The target was a DUF2835 domain-containing protein from Pseudoalteromonadaceae.

Target sequence: MQEYFFSMYLDYEQCLDFYNGSIKFVQVVEDGGKRIRFPVIHVRKFVSSIGIRGRFRLCLDEQSAFISLEKIA

Starting nanobody, numbered sequentially along the chain: EVQLVESGGGLVQPGGSLRLSCAASGFTINNYSMSWVRQAPGKGLEWIGRIAQYFPLSYNPSLKSLVTISRDNSKNTLYLQMNSLRAEDTATYYCARNSPGSLDRYDIWGQGTTVTVSS

This is the structural model for those sequences.
Amino acid sequence: MQEYFFSMYLDYEQCLDFYNGSIKFVQVVEDGGKRIRFPVIHVRKFVSSIGIRGRFRLCLDEQSAFISLEKIA
Amino acid sequence: EVQLVESGGGLVQPGGSLRLSCAASGFTINNYSMSWVRQAPGKGLEWIGRIAQYFPLSYNPSLKSLVTISRDNSKNTLYLQMNSLRAEDTATYYCARNSPGSLDRYDIWGQGTTVTVSS
Repeated sequence: MQEYFFSMYLDYEQCLDFYNGSIKFVQVVEDGGKRIRFPVIHVRKFVSSIGIRGRFRLCLDEQSAFISLEKIA
Repeated sequence: EVQLVESGGGLVQPGGSLRLSCAASGFTINNYSMSWVRQAPGKGLEWIGRIAQYFPLSYNPSLKSLVTISRDNSKNTLYLQMNSLRAEDTATYYCARNSPGSLDRYDIWGQGTTVTVSS
């Protein structure tokens, strides 16, 4: 299991791109500097009226397939 | 005041390479989706590609092998590297800020920089 931590800070209007049907993946830079892609669907549940503001834990399996995304702060 | 200023255009021989720059002021480019768009003489706008903080790089499939988009957040600057240039790549090249929620609408444009590919 691989575990990664990152922040996201976006206003609601900037989050509208997460619902564009041409966009399949989100890409983040985790705390160690690695770029990680995962399906955009997993971010949408964290969008609120103020956008996305928080810290996240991403878990991938040993083949780098998505396991979970959790808001931890 | 928000502003985008392209530079690096000019005359280049076929097969050559060129790097365009787009300096942004009045906003932080890392907070937005940013696109390169070009317009050949007498033609419509052609989207080249897009870079954003939370999305993978995206390119026009017909141009993907010729171009690379990058940015330097410390300089608030967007780049377009072009290789193996052909006469049909002659165009004015614009950087543009994507309107939030839109992949094909832009709320800030640069003035453009002209690239001419000719022997």

Every structure and outcome described here was computed rather than measured.

## Candidate 1: position 56

The first swap was P to K at position 56, in the binder's CDR2, where proline rested against target F25, Q27 and R37. Predicted binding was far worse than that of the running best, the starting design. The model could not place the variant reliably; proline's rigid ring may have been shaping the loop.

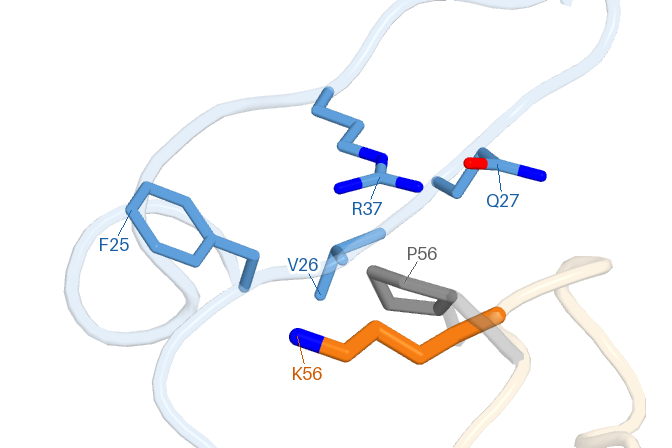
P to K at position 56, overlaid on the earlier pose, with the old side chain gray, the new one orange and target F25, V26, Q27 and R37 blue. Here and below, any dashes link polar atoms that lie close in one sampled model; the description keeps to bonds found in a majority of the models.

## Candidate 2: position 56

P to Q at position 56 replaced the same ring with a neutral, polar side chain. According to the model, this likely diminished binding greatly. No dependable pose emerged, and lysine's charge seemed unlikely to explain the earlier loss alone.

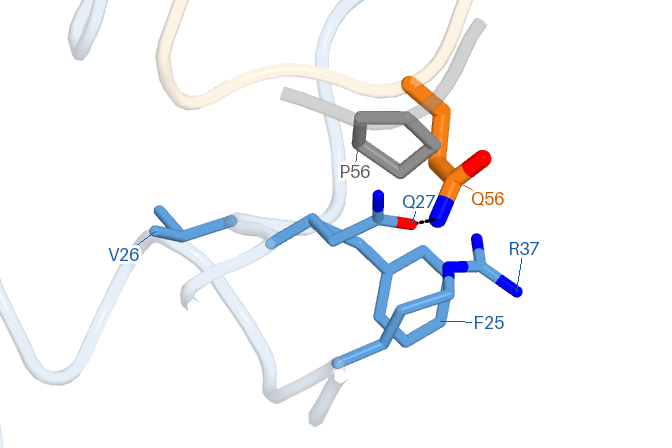
P to Q at position 56, beside target F25, V26, Q27 and R37.

## Candidate 3: position 55

F to G at position 55 removed a CDR2 ring that lay against target D17, F18 and I23. The candidate was predicted to underperform the running best badly. Its placement was uncertain, but glycine presumably left that largely hydrophobic patch uncovered.

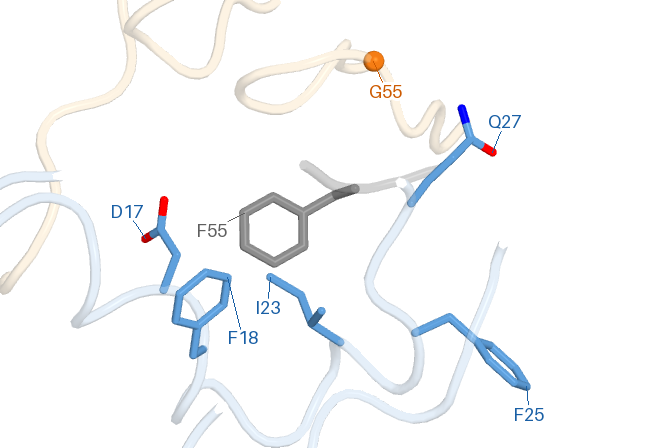
F to G at position 55, overlaid on the earlier pose near target D17, F18 and I23.

## Candidate 4: position 54

Next came Y to T at position 54, in CDR2. The tyrosine touched target M8 and L10, hydrogen-bonded to the backbone of Y9, and paired backbone to backbone with Q27. Affinity was expected to fall sharply. The pose was unresolved, though threonine was probably too short to span those residues.

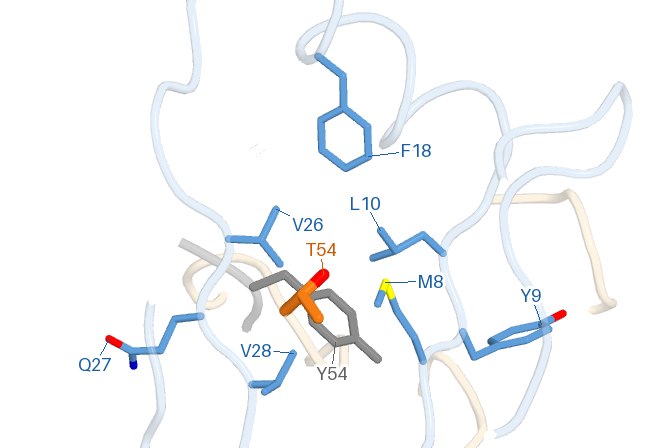
Y to T at position 54, near target M8, Y9, L10 and Q27.

## Candidate 5: position 54

Y to A at position 54 cut the side chain covering target M8 and L10 to a methyl group. The computed verdict was much weaker binding, with no trustworthy pose. Alanine can still form backbone hydrogen bonds, so the loss pointed to tyrosine's side chain.

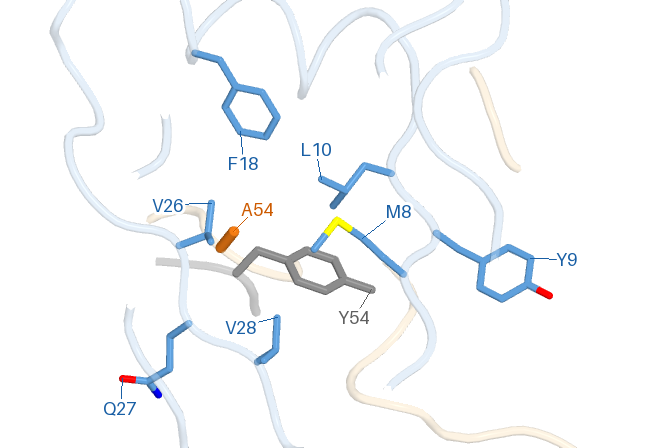
Y to A at position 54, near target M8, Y9, L10 and Q27.

## Candidate 6: position 56

P to M at position 56 put a flexible, nonpolar chain where proline met target F25, Q27 and R37. Modelled binding was worse than that of the running best. The geometry remained uncertain; methionine perhaps replaced some of proline's packing without its stiffness.

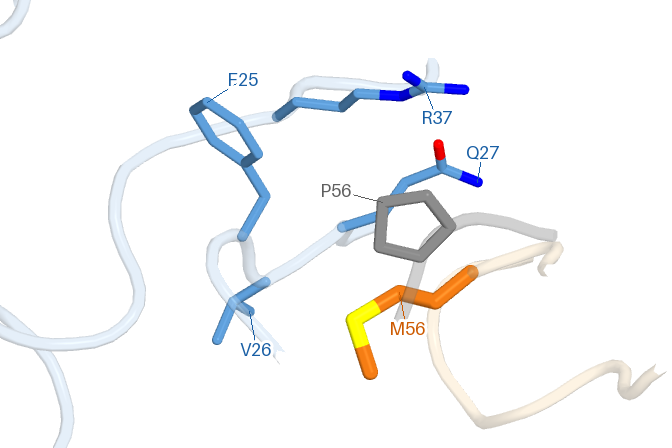
P to M at position 56, overlaid on the earlier pose near target F25, Q27 and R37.

## Candidate 7: position 56

P to V at position 56 offered that same target patch a side chain of about proline's size. The model indicated greatly diminished binding and gave no clear pose. Being small and hydrophobic was apparently not enough.

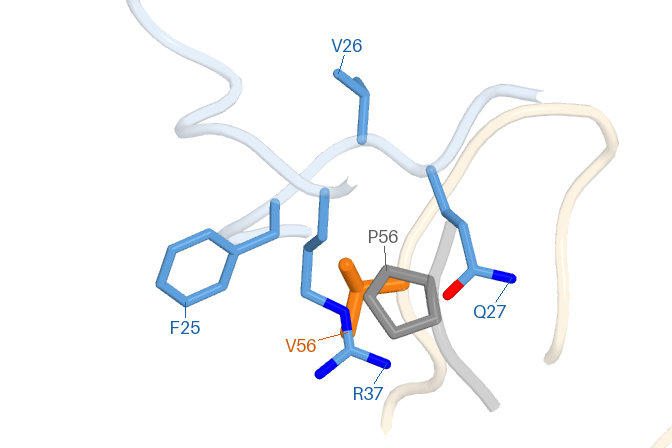
P to V at position 56, beside target F25, V26, Q27 and R37.

## Candidate 8: position 33

S to H at position 33 changed a CDR1 serine that hydrogen-bonded to target D17. This candidate far outperformed the running best in the predictions and took its place. Histidine kept a hydrogen bond to D17 and also pressed against it, probably filling space that serine left open.

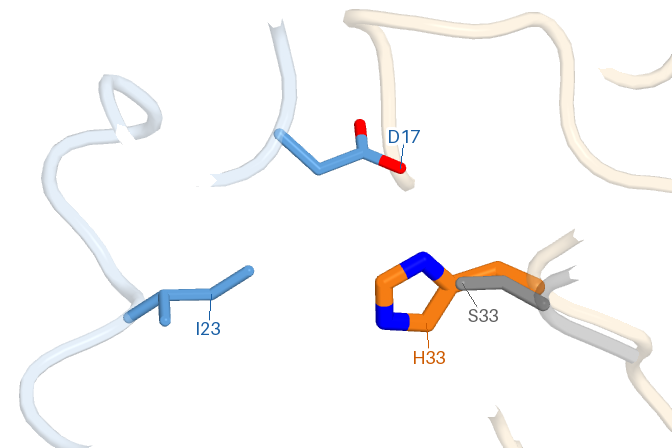
S to H at position 33, with target D17 and I23.

## Candidate 9: position 56

P to V at position 56 was tried again with binder H33 in place, the proline now touching target V26 as well as F25, Q27 and R37. Affinity was expected to drop steeply. Again no reliable pose formed, suggesting that H33 could not compensate for losing the proline.

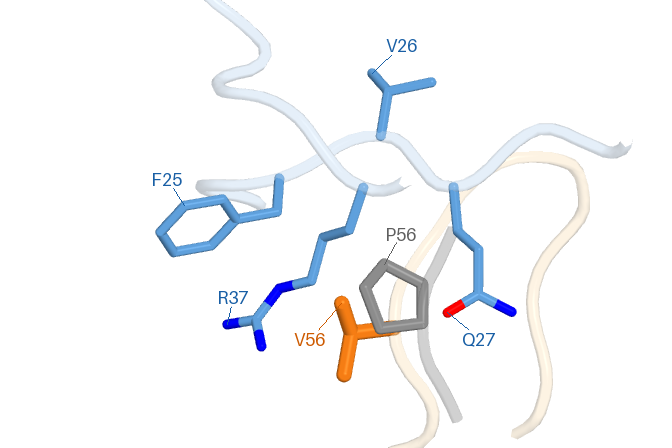
P to V at position 56, with target F25, V26, Q27 and R37.

## Candidate 10: position 99

S to R at position 99 altered a CDR3 residue that only grazed target D17. The model called binding improved, and the swap was carried forward with H33. Arginine likewise just brushed D17, with no salt bridge to explain the gain. Binder L103 newly leaned on D17, so the effect may have been indirect.

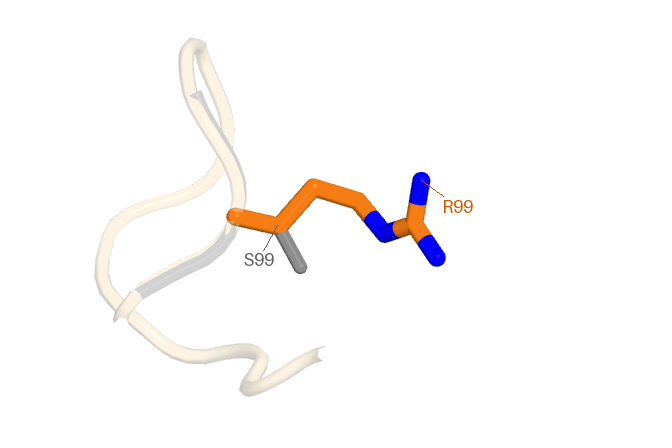
S to R at position 99, with no target residue close enough to draw.

## Candidate 11: position 56

P to M at position 56 was repeated on this running best, whose proline contacted target F25, V26, Q27 and R37. Predicted binding was worse than with proline. Methionine held all but V26, which may explain why it cost less than the earlier alternatives here.

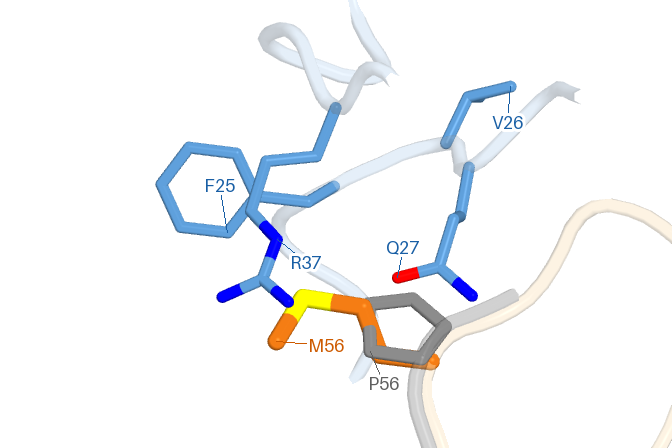
P to M at position 56, beside target F25, V26, Q27 and R37.

## Candidate 12: position 53

Q to P at position 53 replaced a CDR2 glutamine that scarcely reached target Q27. By the model's account, this likely diminished binding. Proline made only glancing contact with target L10. Such marginal contacts explained little, though the ring may have strained the backbone beside binder Y54.

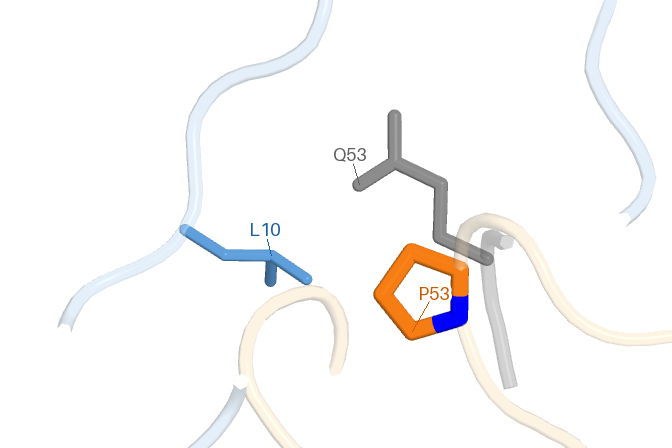
Q to P at position 53, with target L10.

## Candidate 13: position 33

H to F at position 33 exchanged the ring that both touched and hydrogen-bonded to target D17 for a nonpolar one. It was predicted to underperform the running best. Phenylalanine lay against target D17 and I23 without the hydrogen bond; binder F55 gained contact with target V26, while binder L103 lost D17. The buried acid probably preferred a polar partner.

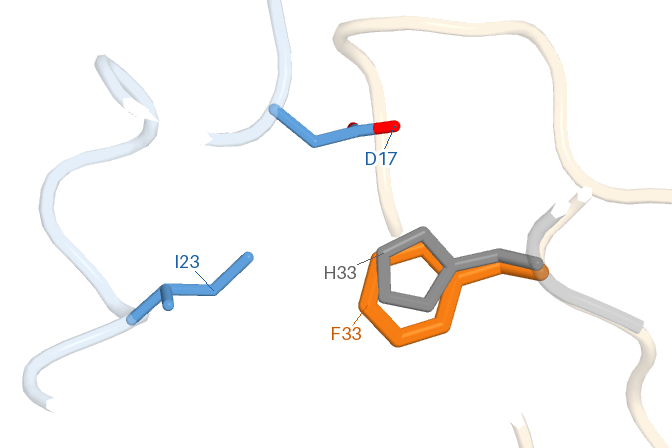
H to F at position 33, with target D17 and I23.

## Candidate 14: position 103

L to V at position 103 shortened a CDR3 side chain that met target D17, N20 and I23. Affinity was expected to stay about level, and the running best kept leucine. Valine reached only I23, suggesting that the other contacts added little.

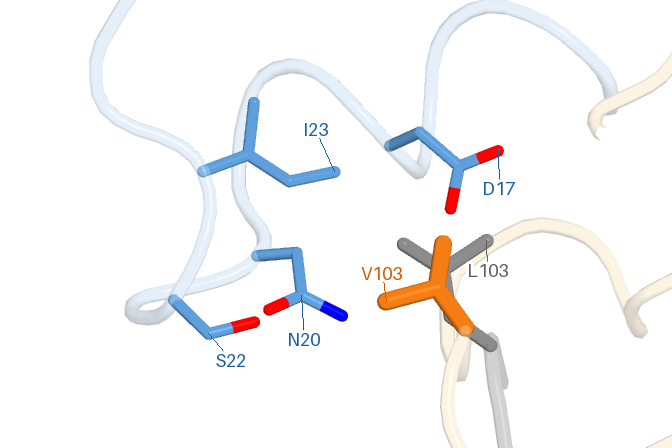
L to V at position 103, among target D17, N20, S22 and I23.

## Candidate 15: position 56

P to F at position 56 introduced an aromatic ring where proline sat on target F25, V26, Q27 and R37. The computed verdict was greatly weakened binding. No convincing pose resulted; extra hydrophobic bulk seemingly could not substitute for proline's shape.

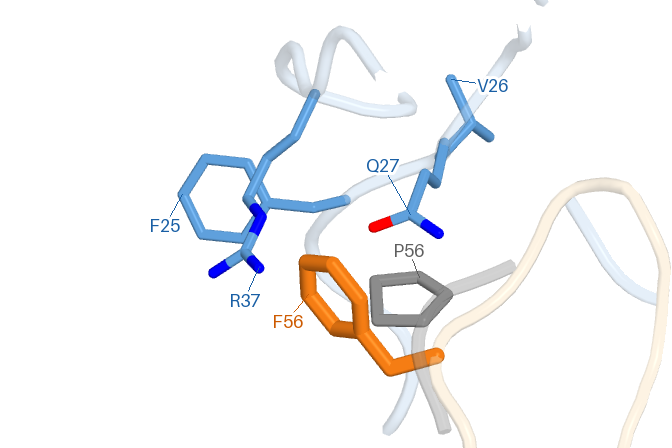
P to F at position 56, beside target F25, V26, Q27 and R37.

## Candidate 16: position 54

Y to N at position 54 put a small amide in place of the ring spanning target M8, Y9 and L10. Modelled binding was far worse than that of the running best. Its position was unresolved, but asparagine, like threonine and alanine, probably lacked the necessary reach and surface.

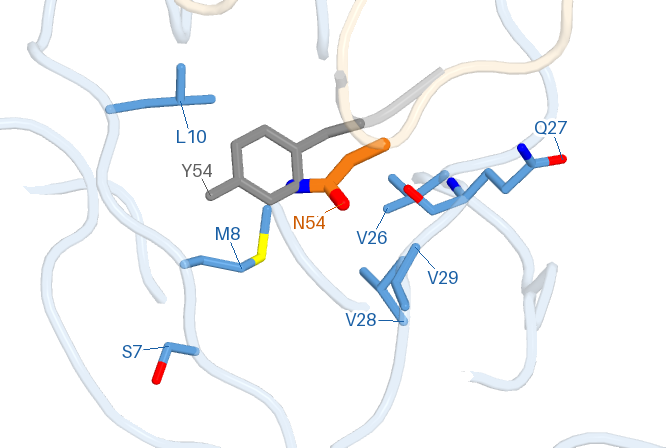
Y to N at position 54, overlaid on the earlier pose near target M8, L10 and Q27.

## Candidate 17: position 56

P to E at position 56 brought a negative charge to proline's seat on target F25, V26, Q27 and R37. Affinity was expected to decrease greatly. Glutamate touched R37 and formed a salt bridge with it, but lost the rest. The charge pair apparently could not repay the lost packing and rigidity.

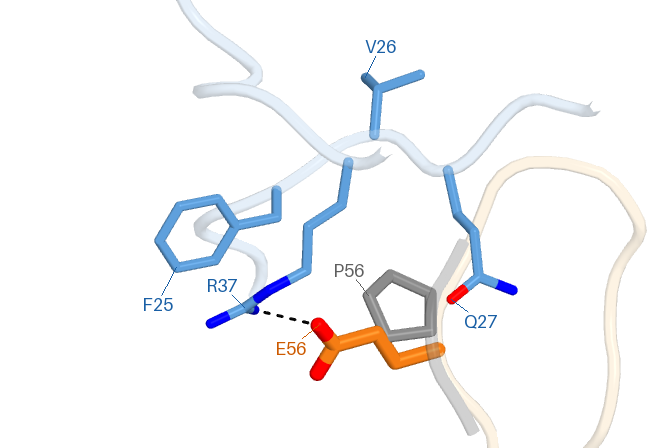
P to E at position 56, beside target F25, V26, Q27 and R37.

## Candidate 18: position 55

F to H at position 55 made the ring on target D17, F18 and I23 smaller and more polar. The model pointed to much weaker binding, without settling on a pose. Together with the glycine result, this suggested a need for hydrophobic bulk.

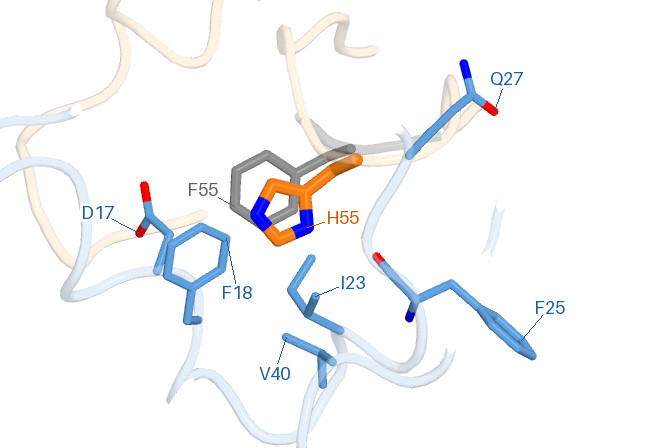
F to H at position 55, overlaid on the earlier pose near target D17, F18 and I23.

## Candidate 19: position 100

P to L at position 100 replaced a CDR3 proline resting on target E13. The candidate outperformed the running best in the predictions and was kept. Leucine covered both target E13 and Q14, and binder S102 regained a backbone hydrogen bond to target D17 seen in the starting design. Longer reach and a freer backbone may both have helped.

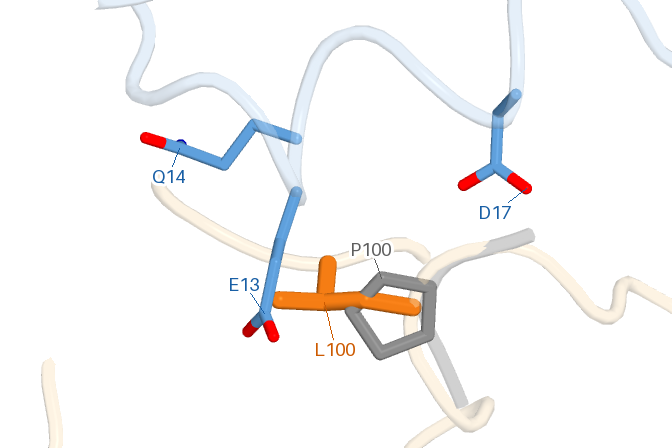
P to L at position 100, with target E13, Q14 and D17.

## What the predictions favored

The best design combined S to H at position 33, S to R at position 99 and P to L at position 100. Its predicted binding was far better than that of the starting design, and its interface was modelled with confidence.

Final sequence: EVQLVESGGGLVQPGGSLRLSCAASGFTINNYHMSWVRQAPGKGLEWIGRIAQYFPLSYNPSLKSLVTISRDNSKNTLYLQMNSLRAEDTATYYCARNRLGSLDRYDIWGQGTTVTVSS

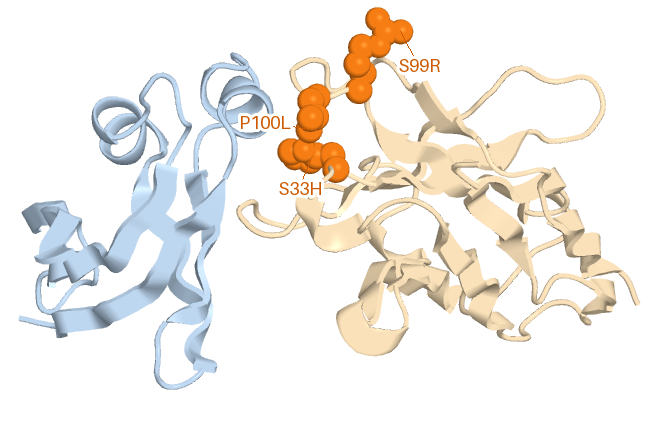
The whole final complex, with the target pale blue, the binder pale orange and side chains that differ from the start as orange spheres.

The predictions favored a binder anchored by three adjacent CDR2 residues. Position 54 needed tyrosine's reach across target M8, Y9 and L10, position 55 a hydrophobic ring against target F18 and I23, and position 56 a proline against target F25, Q27 and R37. Smaller residues at 54 or 55 and every tested replacement at 56 were changes to avoid, even one that added a salt bridge.

Room for improvement lay along the target helix bearing E13, Q14 and D17. There the predictions favored a side chain at binder position 33 that could both pack and hydrogen-bond, leucine at 100, and the backbone of 101 and 102 bonded to D17. Arginine was preferred at 99 for reasons the contacts left unclear, and 103 accepted either leucine or valine. A nonpolar ring at 33 was disfavored, as was proline at 53 or 100, despite its value at 56.